# Side-chain changes in a minibinder designed against CheW

The target was CheW from Oscillospiraceae, a coupling protein of bacterial chemotaxis. Its site combined nonpolar residues in strands and loops with charged side chains and exposed backbone groups. All structures and outcomes below were computed, and remain plausible predictions untested by experiment.

Target sequence: MGKVNNLKKKSRNKDAAAKVVNTEKYLTFHIDNQLYTVPTSEVVEIIRMQPITYMPNLPPYVKGVINLRGKIVPLIDMRLKFGKEEQEYGARTSVIIVEYGEFTVGLIVDSVKDVRDVSEDQISSAPKYKKDIGDNYIKGIVSLKKESAMLMDIAKVLVHKKKAEKQKAADDADDPQRVPKTAVQ

Starting binder sequence: NESEEEIIKEALLSSYIAANRAMQKVYEEAEKNGKDFEKILEAMEKFLLRPLIAYFQFLDELEQQ

Predicted structure:
């Protein structure tokens, strides 16, 4: 969110294309040797791995909860969420605390790398063909000079937003029976 | 039926959030009065865990469809 208006920018209409270039800060991190990123505006804080209160009957990628200053925060193992192999947590393992509305969750990642300034012209759309499960949770690709990062969609990770185009058409079918489109194949 | 799924998802998430808010208040009162929060947390764990488990089980089922 680095839209610091320069007090002396009275002549901002010169080179209009350059004048619309605003940067925001993005946090970069690794999951299974792949680089991901989110705007820092979506990040509450970054903490070290803490002892987890494990709970039964959760999906495997929800490792349990921690007590963060009196708030019970579930931790999602992003390797497992993305269908990757489980890995023991190590010294670089970090927890990125994010919020979606009042819902607070910790994302367990392999490591946090750095914070970069990113402008809109560095962001392109997500690939149409999804190669692995993690691609379901990205909303774009961010070009960072010598590398690219996958822009994570926090809402899809936390709240399961469906693809609107197909799901809306199916909803108009007035089908009271359950799940005819089970992804059984 | 997508509207039904959304209603159920919102209800489960709201229940979890409400339980978490209640626990936050208990934690704050325990610290203010010097009481043992961990015993209070242990006693309330079952109430907080059920909404959380239900939410994530439901979310996981939606993602597998």
């Amino acid at each position: 969110m680095g839209k610091v208006n320069n007090l002396k920018k009275k002549s901002r209409n010169k080179d209009a294309a350059a004048k619309v270039v605003n940067t925001e800060k993005y946090l970069t991190f690794h999951i299974d040797n792949q680089l991901y990123t989110v705007p820092t505006s979506e990040v509450v804080e970054i903490i070290r791995m803490q002892p987890i209160t494990y709970m039964p009957n959760l999906p495997p990628y929800v490792k349990g909860v921690i007590n963060l200053r009196g708030k019970i925060v579930p931790l999602i193992d992003m390797r497992l969420k993305f269908g990757k192999e489980e890995q023991e947590y190590g010294a670089r393992t970090s927890v990125i605390i994010v919020e979606y509305g009042e819902f607070t969750v910790g994302l367990i990642v392999d490591s946090v790398k750095d914070v970069r300034d990113v402008s809109e012209d560095q962001i392109s759309s997500a690939p149409k063909y999804k190669k692995d499960i993690g691609d379901n949770y990205i909303k774009g690709i961010v070009s960072l000079k010598k590398e690219s990062a996958m822009l994570m969609d926090i809402a899809k990770v936390l709240v399961h937003k469906k693809k609107a185009e197909k799901q809306k058409a199916a909803d108009d079918a007035d089908d009271p029976q359950r799940v005819p489109k089970t992804a059984v194949q | 039926n997508e509207s039904e799924e959304e209603i159920i998802k919102e209800a489960l998430l709201s229940s979890y959030i409400a339980a978490n808010r209640a626990m936050q208040k208990v934690y704050e009162e325990a610290e203010k009065n010097g009481k043992d929060f961990e015993k209070i947390l242990e006693a309330m764990e079952k109430f907080l865990l059920r909404p959380l488990i239900a939410y994530f089980q439901f979310l996981d089922e939606l993602e597998q469809q």

The 65-residue binder presented two helices. The first ran along target Arg69, Gly70, Ile72, Glu102 and Phe103, and the second reached from target Met55 across Pro74 to His160. Each variant was built on and compared with the best design so far, called the reference.

## Arginine in place of Ile53

With arginine in place of binder Ile53, predicted binding was stronger. Isoleucine had rested against target Asn57 and Leu58. Arginine kept Leu58, reached Met55 and hydrogen-bonded to the Pro56 backbone. Its long stem and polar tip probably suited a loop offering both nonpolar surface and backbone carbonyls. Although binder Phe56 and Glu63 each lost a contact, this variant became the reference.

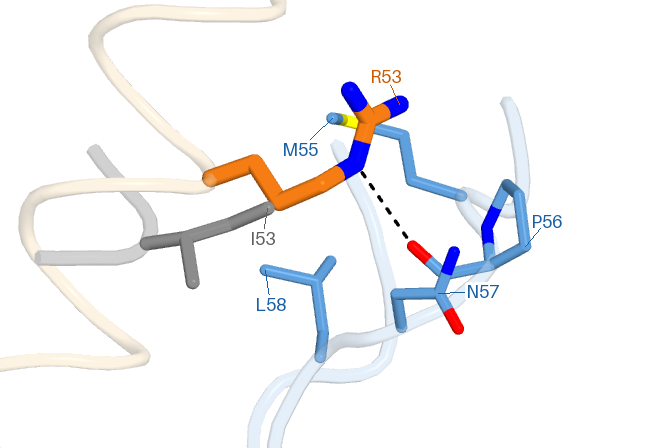
Arginine (orange) in place of binder Ile53 (gray), with target Met55, Pro56, Asn57 and Leu58 (blue). Only one of the repeated predictions is pictured each time, with dashes for its possible hydrogen bonds; some don't hold up in repeat predictions, and the text doesn't count them.

## Phenylalanine in place of Leu48

Phenylalanine in place of binder Leu48 was disfavored by the calculation. Leucine had lain against target Ile72, whereas the ring made no persistent target contact, and other contacts shifted. A branched aliphatic side chain apparently fitted here better than a rigid ring, and leucine stayed.

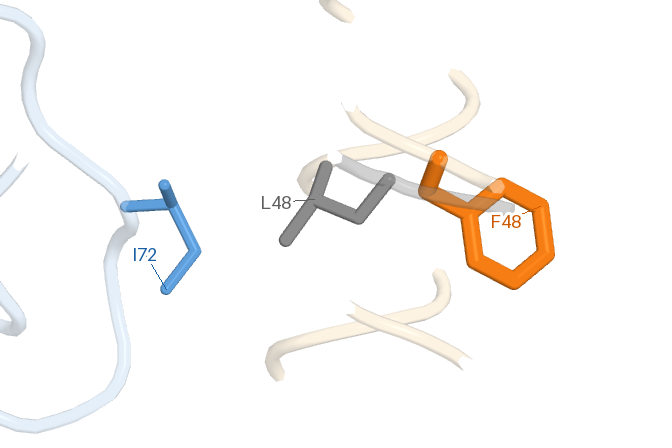
Phenylalanine in place of binder Leu48, with target Ile72.

## Phenylalanine in place of Leu59

The variant with phenylalanine in place of binder Leu59 was predicted to bind more weakly. The ring added target Val157 and Leu158 to leucine's partners, Val159 and His160. However, binder Lys9 lost its hydrogen bond to the Val159 backbone, and binder Glu63 exchanged target Tyr61 for Tyr137. The extra bulk may have disturbed these neighbors, and the change was dropped.

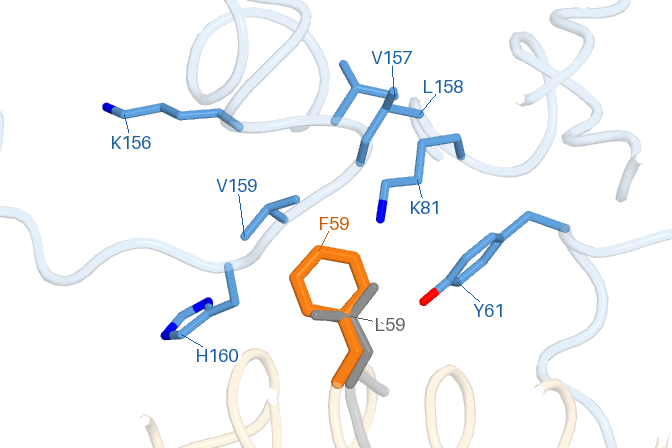
Phenylalanine in place of binder Leu59, with target Val157, Leu158, Val159 and His160.

## Lysine in place of Asp60

Lysine in place of binder Asp60 made predicted binding much weaker. Aspartate had touched target Pro59 and Tyr61 and hydrogen-bonded to the latter. The lysine variant could not be placed reliably on the target. Replacing a short hydrogen-bond acceptor with a long, positive donor probably broke that pairing, so aspartate remained.

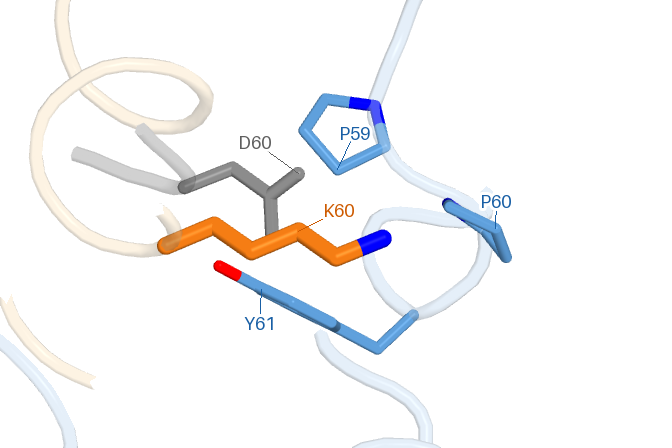
Lysine in place of binder Asp60, with target Pro59, Pro60 and Tyr61.

## Threonine in place of Tyr16

Threonine in place of binder Tyr16 was strongly disfavored by the calculation. Tyrosine had leaned on target Phe103 and hydrogen-bonded to the Ile72 backbone. With threonine, no dependable bound arrangement emerged. Its short side chain presumably could not fill the space of the ring, and the reference stood.

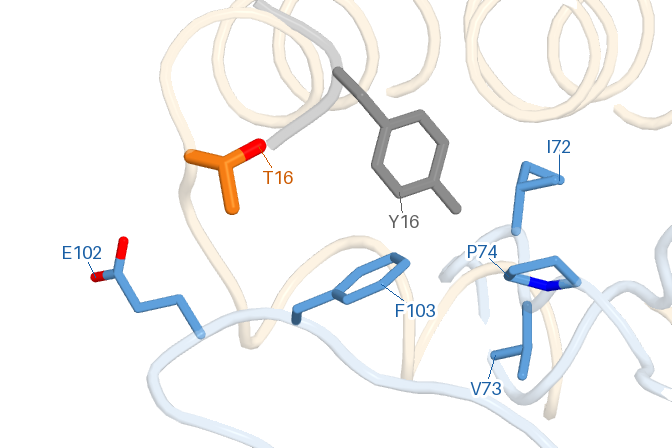
Threonine in place of binder Tyr16, overlaid on the reference pose, with target Ile72, Pro74 and Phe103.

## Alanine in place of Leu13 and leucine in place of Phe56

With alanine in place of binder Leu13 and leucine in place of binder Phe56, the design was expected to be a much weaker binder. Both original residues had met target Phe103, and Phe56 had also covered target Val62, Pro74 and Ile76. The variant's position on the target was uncertain. Reduced nonpolar bulk was a likely cause, but neither change could be blamed individually, and neither was kept.

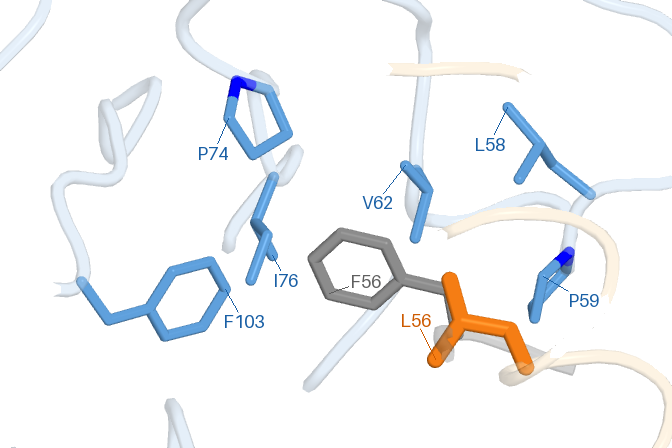
Leucine in place of binder Phe56, overlaid on the reference pose, with target Val62, Pro74, Ile76 and Phe103.

## Tyrosine in place of Phe56

Tyrosine in place of binder Phe56 gave a variant predicted to bind worse. The ring retained target Val62, Pro74, Ile76 and Phe103 and added Pro59, but nearby binder Asp60 lost both its packing and its hydrogen bond with target Tyr61. The hydroxyl may have been awkward to accommodate in this nonpolar patch. Phenylalanine was retained.

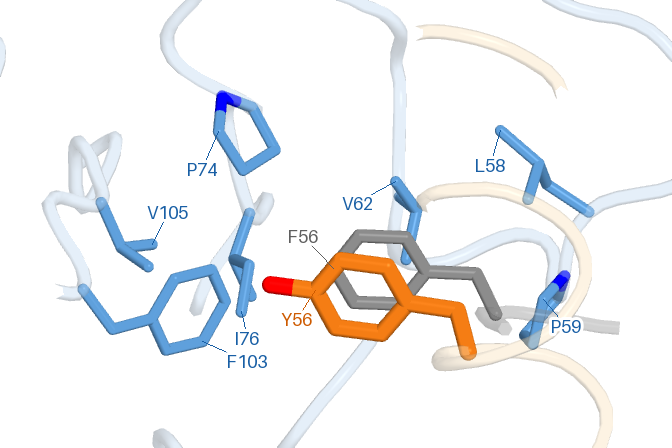
Tyrosine in place of binder Phe56, with target Pro59, Val62, Pro74, Ile76 and Phe103.

## Valine in place of Phe56

For valine in place of binder Phe56, predicted binding was far weaker. No trustworthy complex was obtained, and the change was discarded. Valine was probably too short to span the patch from target Val62 to Phe103, and it also forms helices less readily. Together, the variants at this position suggested a need for a large, wholly nonpolar side chain.

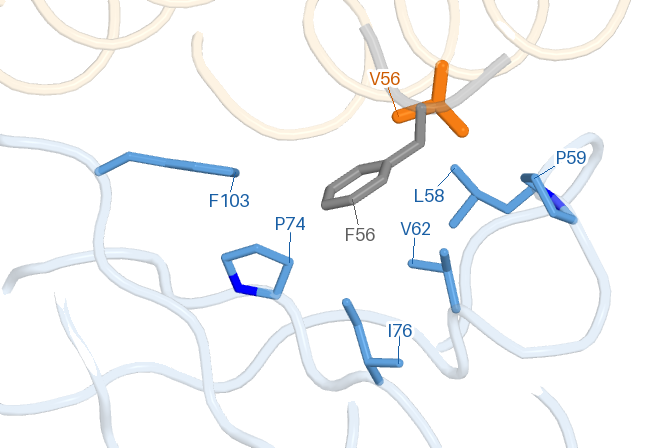
Valine in place of binder Phe56, overlaid on the reference pose, with target Val62, Pro74, Ile76 and Phe103.

## Lysine in place of Tyr16

The variant carrying lysine in place of binder Tyr16 was predicted to bind far worse. As with threonine, its placement was unresolved. Lysine had length but brought a charge and no flat face to set against target Phe103, which again suggested that the ring mattered. The reference was unchanged.

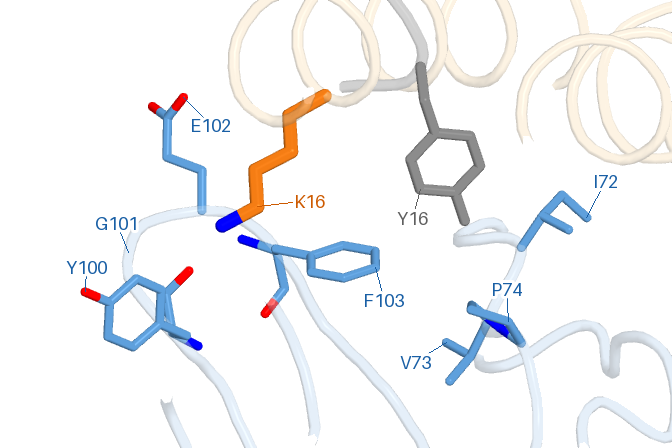
Lysine in place of binder Tyr16, overlaid on the reference pose, with target Ile72, Glu102 and Phe103.

## Leucine in place of Phe37

With leucine in place of binder Phe37, the design was predicted to bind much more tightly. Neither residue at this loop position touched the target consistently. Elsewhere, binder Gln24, Leu41 and Met44 gained contacts with target Lys71, Asn67 and Ile72, respectively, while binder Asn20, Met23 and Arg53 lost some. The smaller residue may have let the helices settle differently, though the contacts did not explain so large an effect. This variant became the reference.

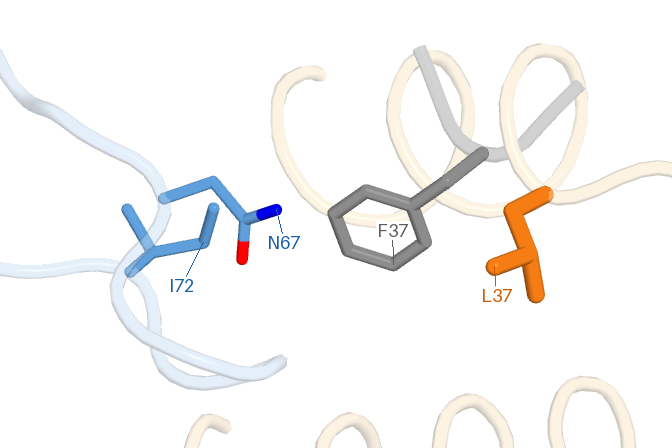
Leucine in place of binder Phe37, with target Asn67 and Ile72.

## Phenylalanine in place of Tyr16 and tyrosine in place of Met23

Phenylalanine in place of binder Tyr16, together with tyrosine in place of binder Met23, was favored by the calculation. Phe16 remained against target Phe103 but gave up the hydrogen bond to the Ile72 backbone. Where methionine had made no lasting contact, Tyr23 lay on target Gly70 and Ile72 and hydrogen-bonded to Asn67. Binder Asn20 and Leu49 gained contacts, while Leu41, Met44 and Glu45 lost some.

The separate contributions were unknown, but the hydroxyl at position 16 was dispensable in this combination. Both changes were carried forward.

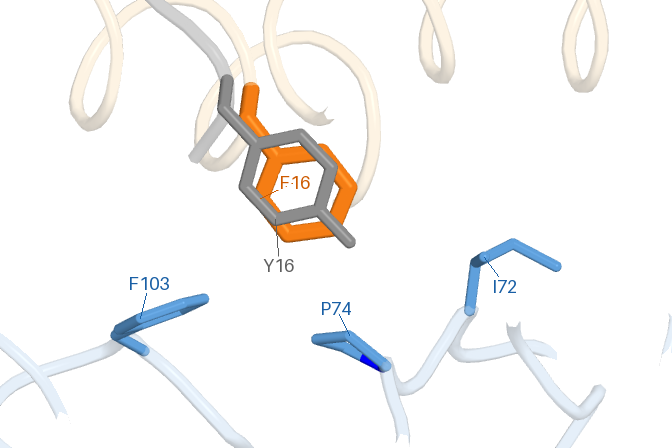
Phenylalanine in place of binder Tyr16, with target Ile72, Pro74 and Phe103.

## Glutamate in place of Gln24

Glutamate in place of binder Gln24 left predicted binding essentially unchanged. Glutamine had touched target Gly70 and Lys71, whereas glutamate kept only Gly70. The new negative charge formed no salt bridge with the nearby lysine, and the change was not adopted.

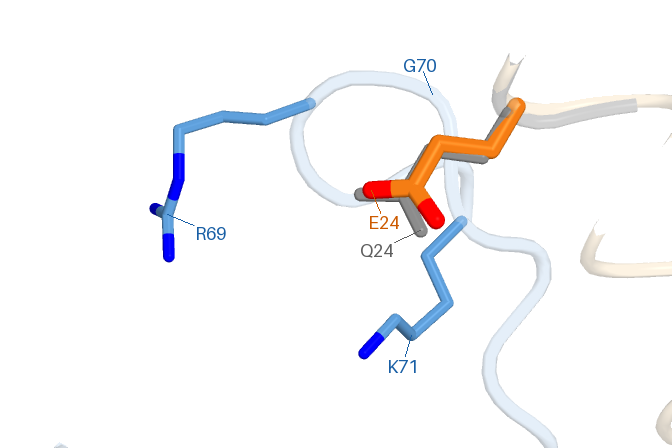
Glutamate in place of binder Gln24, with target Arg69, Gly70 and Lys71.

## Tyrosine in place of Leu13

Tyrosine in place of binder Leu13 produced what was expected to be a far weaker binder. It preserved leucine's contact with target Phe103 and added hydrogen bonds to the backbone of Glu102 and Phe103. Binder Lys9 also gained a bond to the target His160 backbone, while binder Gln24 lost target Lys71 and binder Glu63 lost target Tyr61. Crowding by the larger ring was possible, but the contacts did not account for the size of the decline. Leucine stayed.

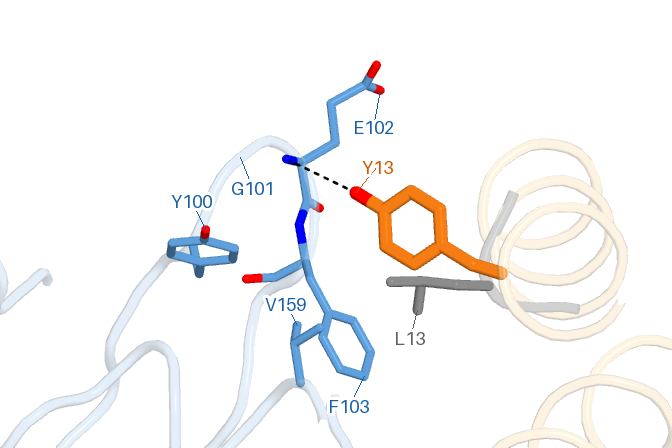
Tyrosine in place of binder Leu13, with target Glu102, Phe103 and Val159.

## Lysine in place of Glu31

With lysine in place of binder Glu31, predicted binding was about the same. Neither side chain engaged the target steadily, which probably explained why charge reversal mattered little. Only peripheral differences appeared, at binder Gln24 and Leu52, and glutamate was kept.

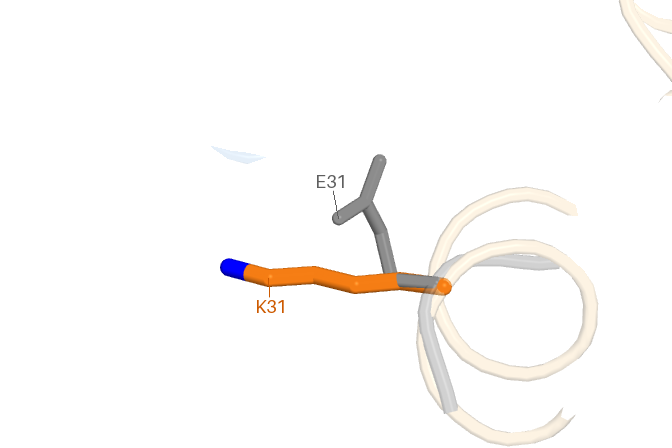
Lysine in place of binder Glu31, with no target residue near enough to be drawn.

## Tryptophan in place of Tyr27

The calculation was indifferent to tryptophan in place of binder Tyr27. Both rings rested on target Arg69 and Gly70, so either aromatic face seemed sufficient. The larger ring found no additional partner, and tyrosine remained.

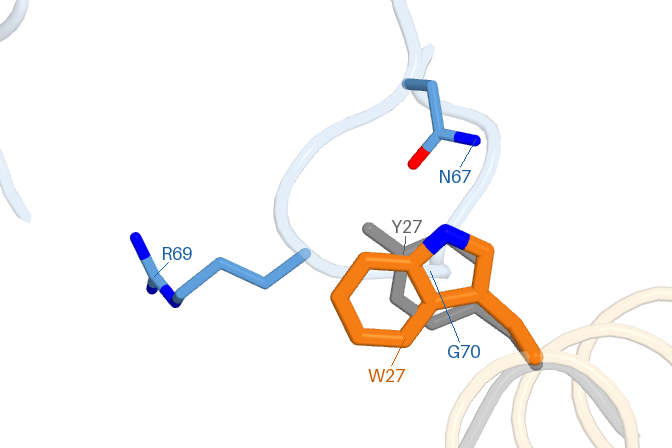
Tryptophan in place of binder Tyr27, with target Asn67, Arg69 and Gly70.

## The final design and what the target favors

The best design carried Phe16, Tyr23, Leu37 and Arg53. It was predicted to bind far better than the starting binder, with a confidently modelled interface.

Final binder sequence: NESEEEIIKEALLSSFIAANRAYQKVYEEAEKNGKDLEKILEAMEKFLLRPLRAYFQFLDELEQQ

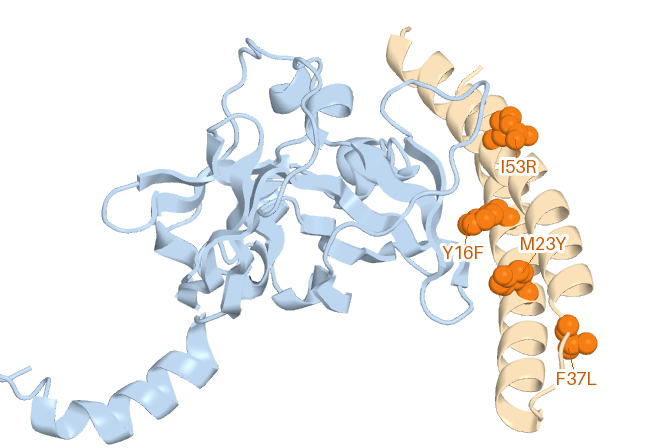
The final complex, with the target pale blue, the binder pale orange and side chains that differ from the start as orange spheres.

The predictions favored a closely fitted nonpolar center: binder Phe56 over target Val62, Pro74, Ile76 and Phe103, with an aromatic ring at binder position 16 and leucine at 13 also meeting Phe103. Leucine was preferred to phenylalanine at binder position 48 beside target Ile72, at 59 beside target Val159, and at 37 in the loop.

Around this center, the calculation favored binder Arg53 reaching the target Pro56 backbone and binder Asp60 pairing with target Tyr61. Binder Tyr23, meeting target Asn67, was favored in combination with Phe16. Salt bridges from binder Arg21 to target Glu102 and binder Glu63 to target Lys81 persisted but were not tested. Binder positions 24, 27 and 31 tolerated the changes tried.

The predictions argued against small or charged residues at binder position 16, valine or tyrosine at 56, lysine at 60 and tyrosine at 13. Added bulk or hydrogen bonds alone did not ensure stronger predicted binding.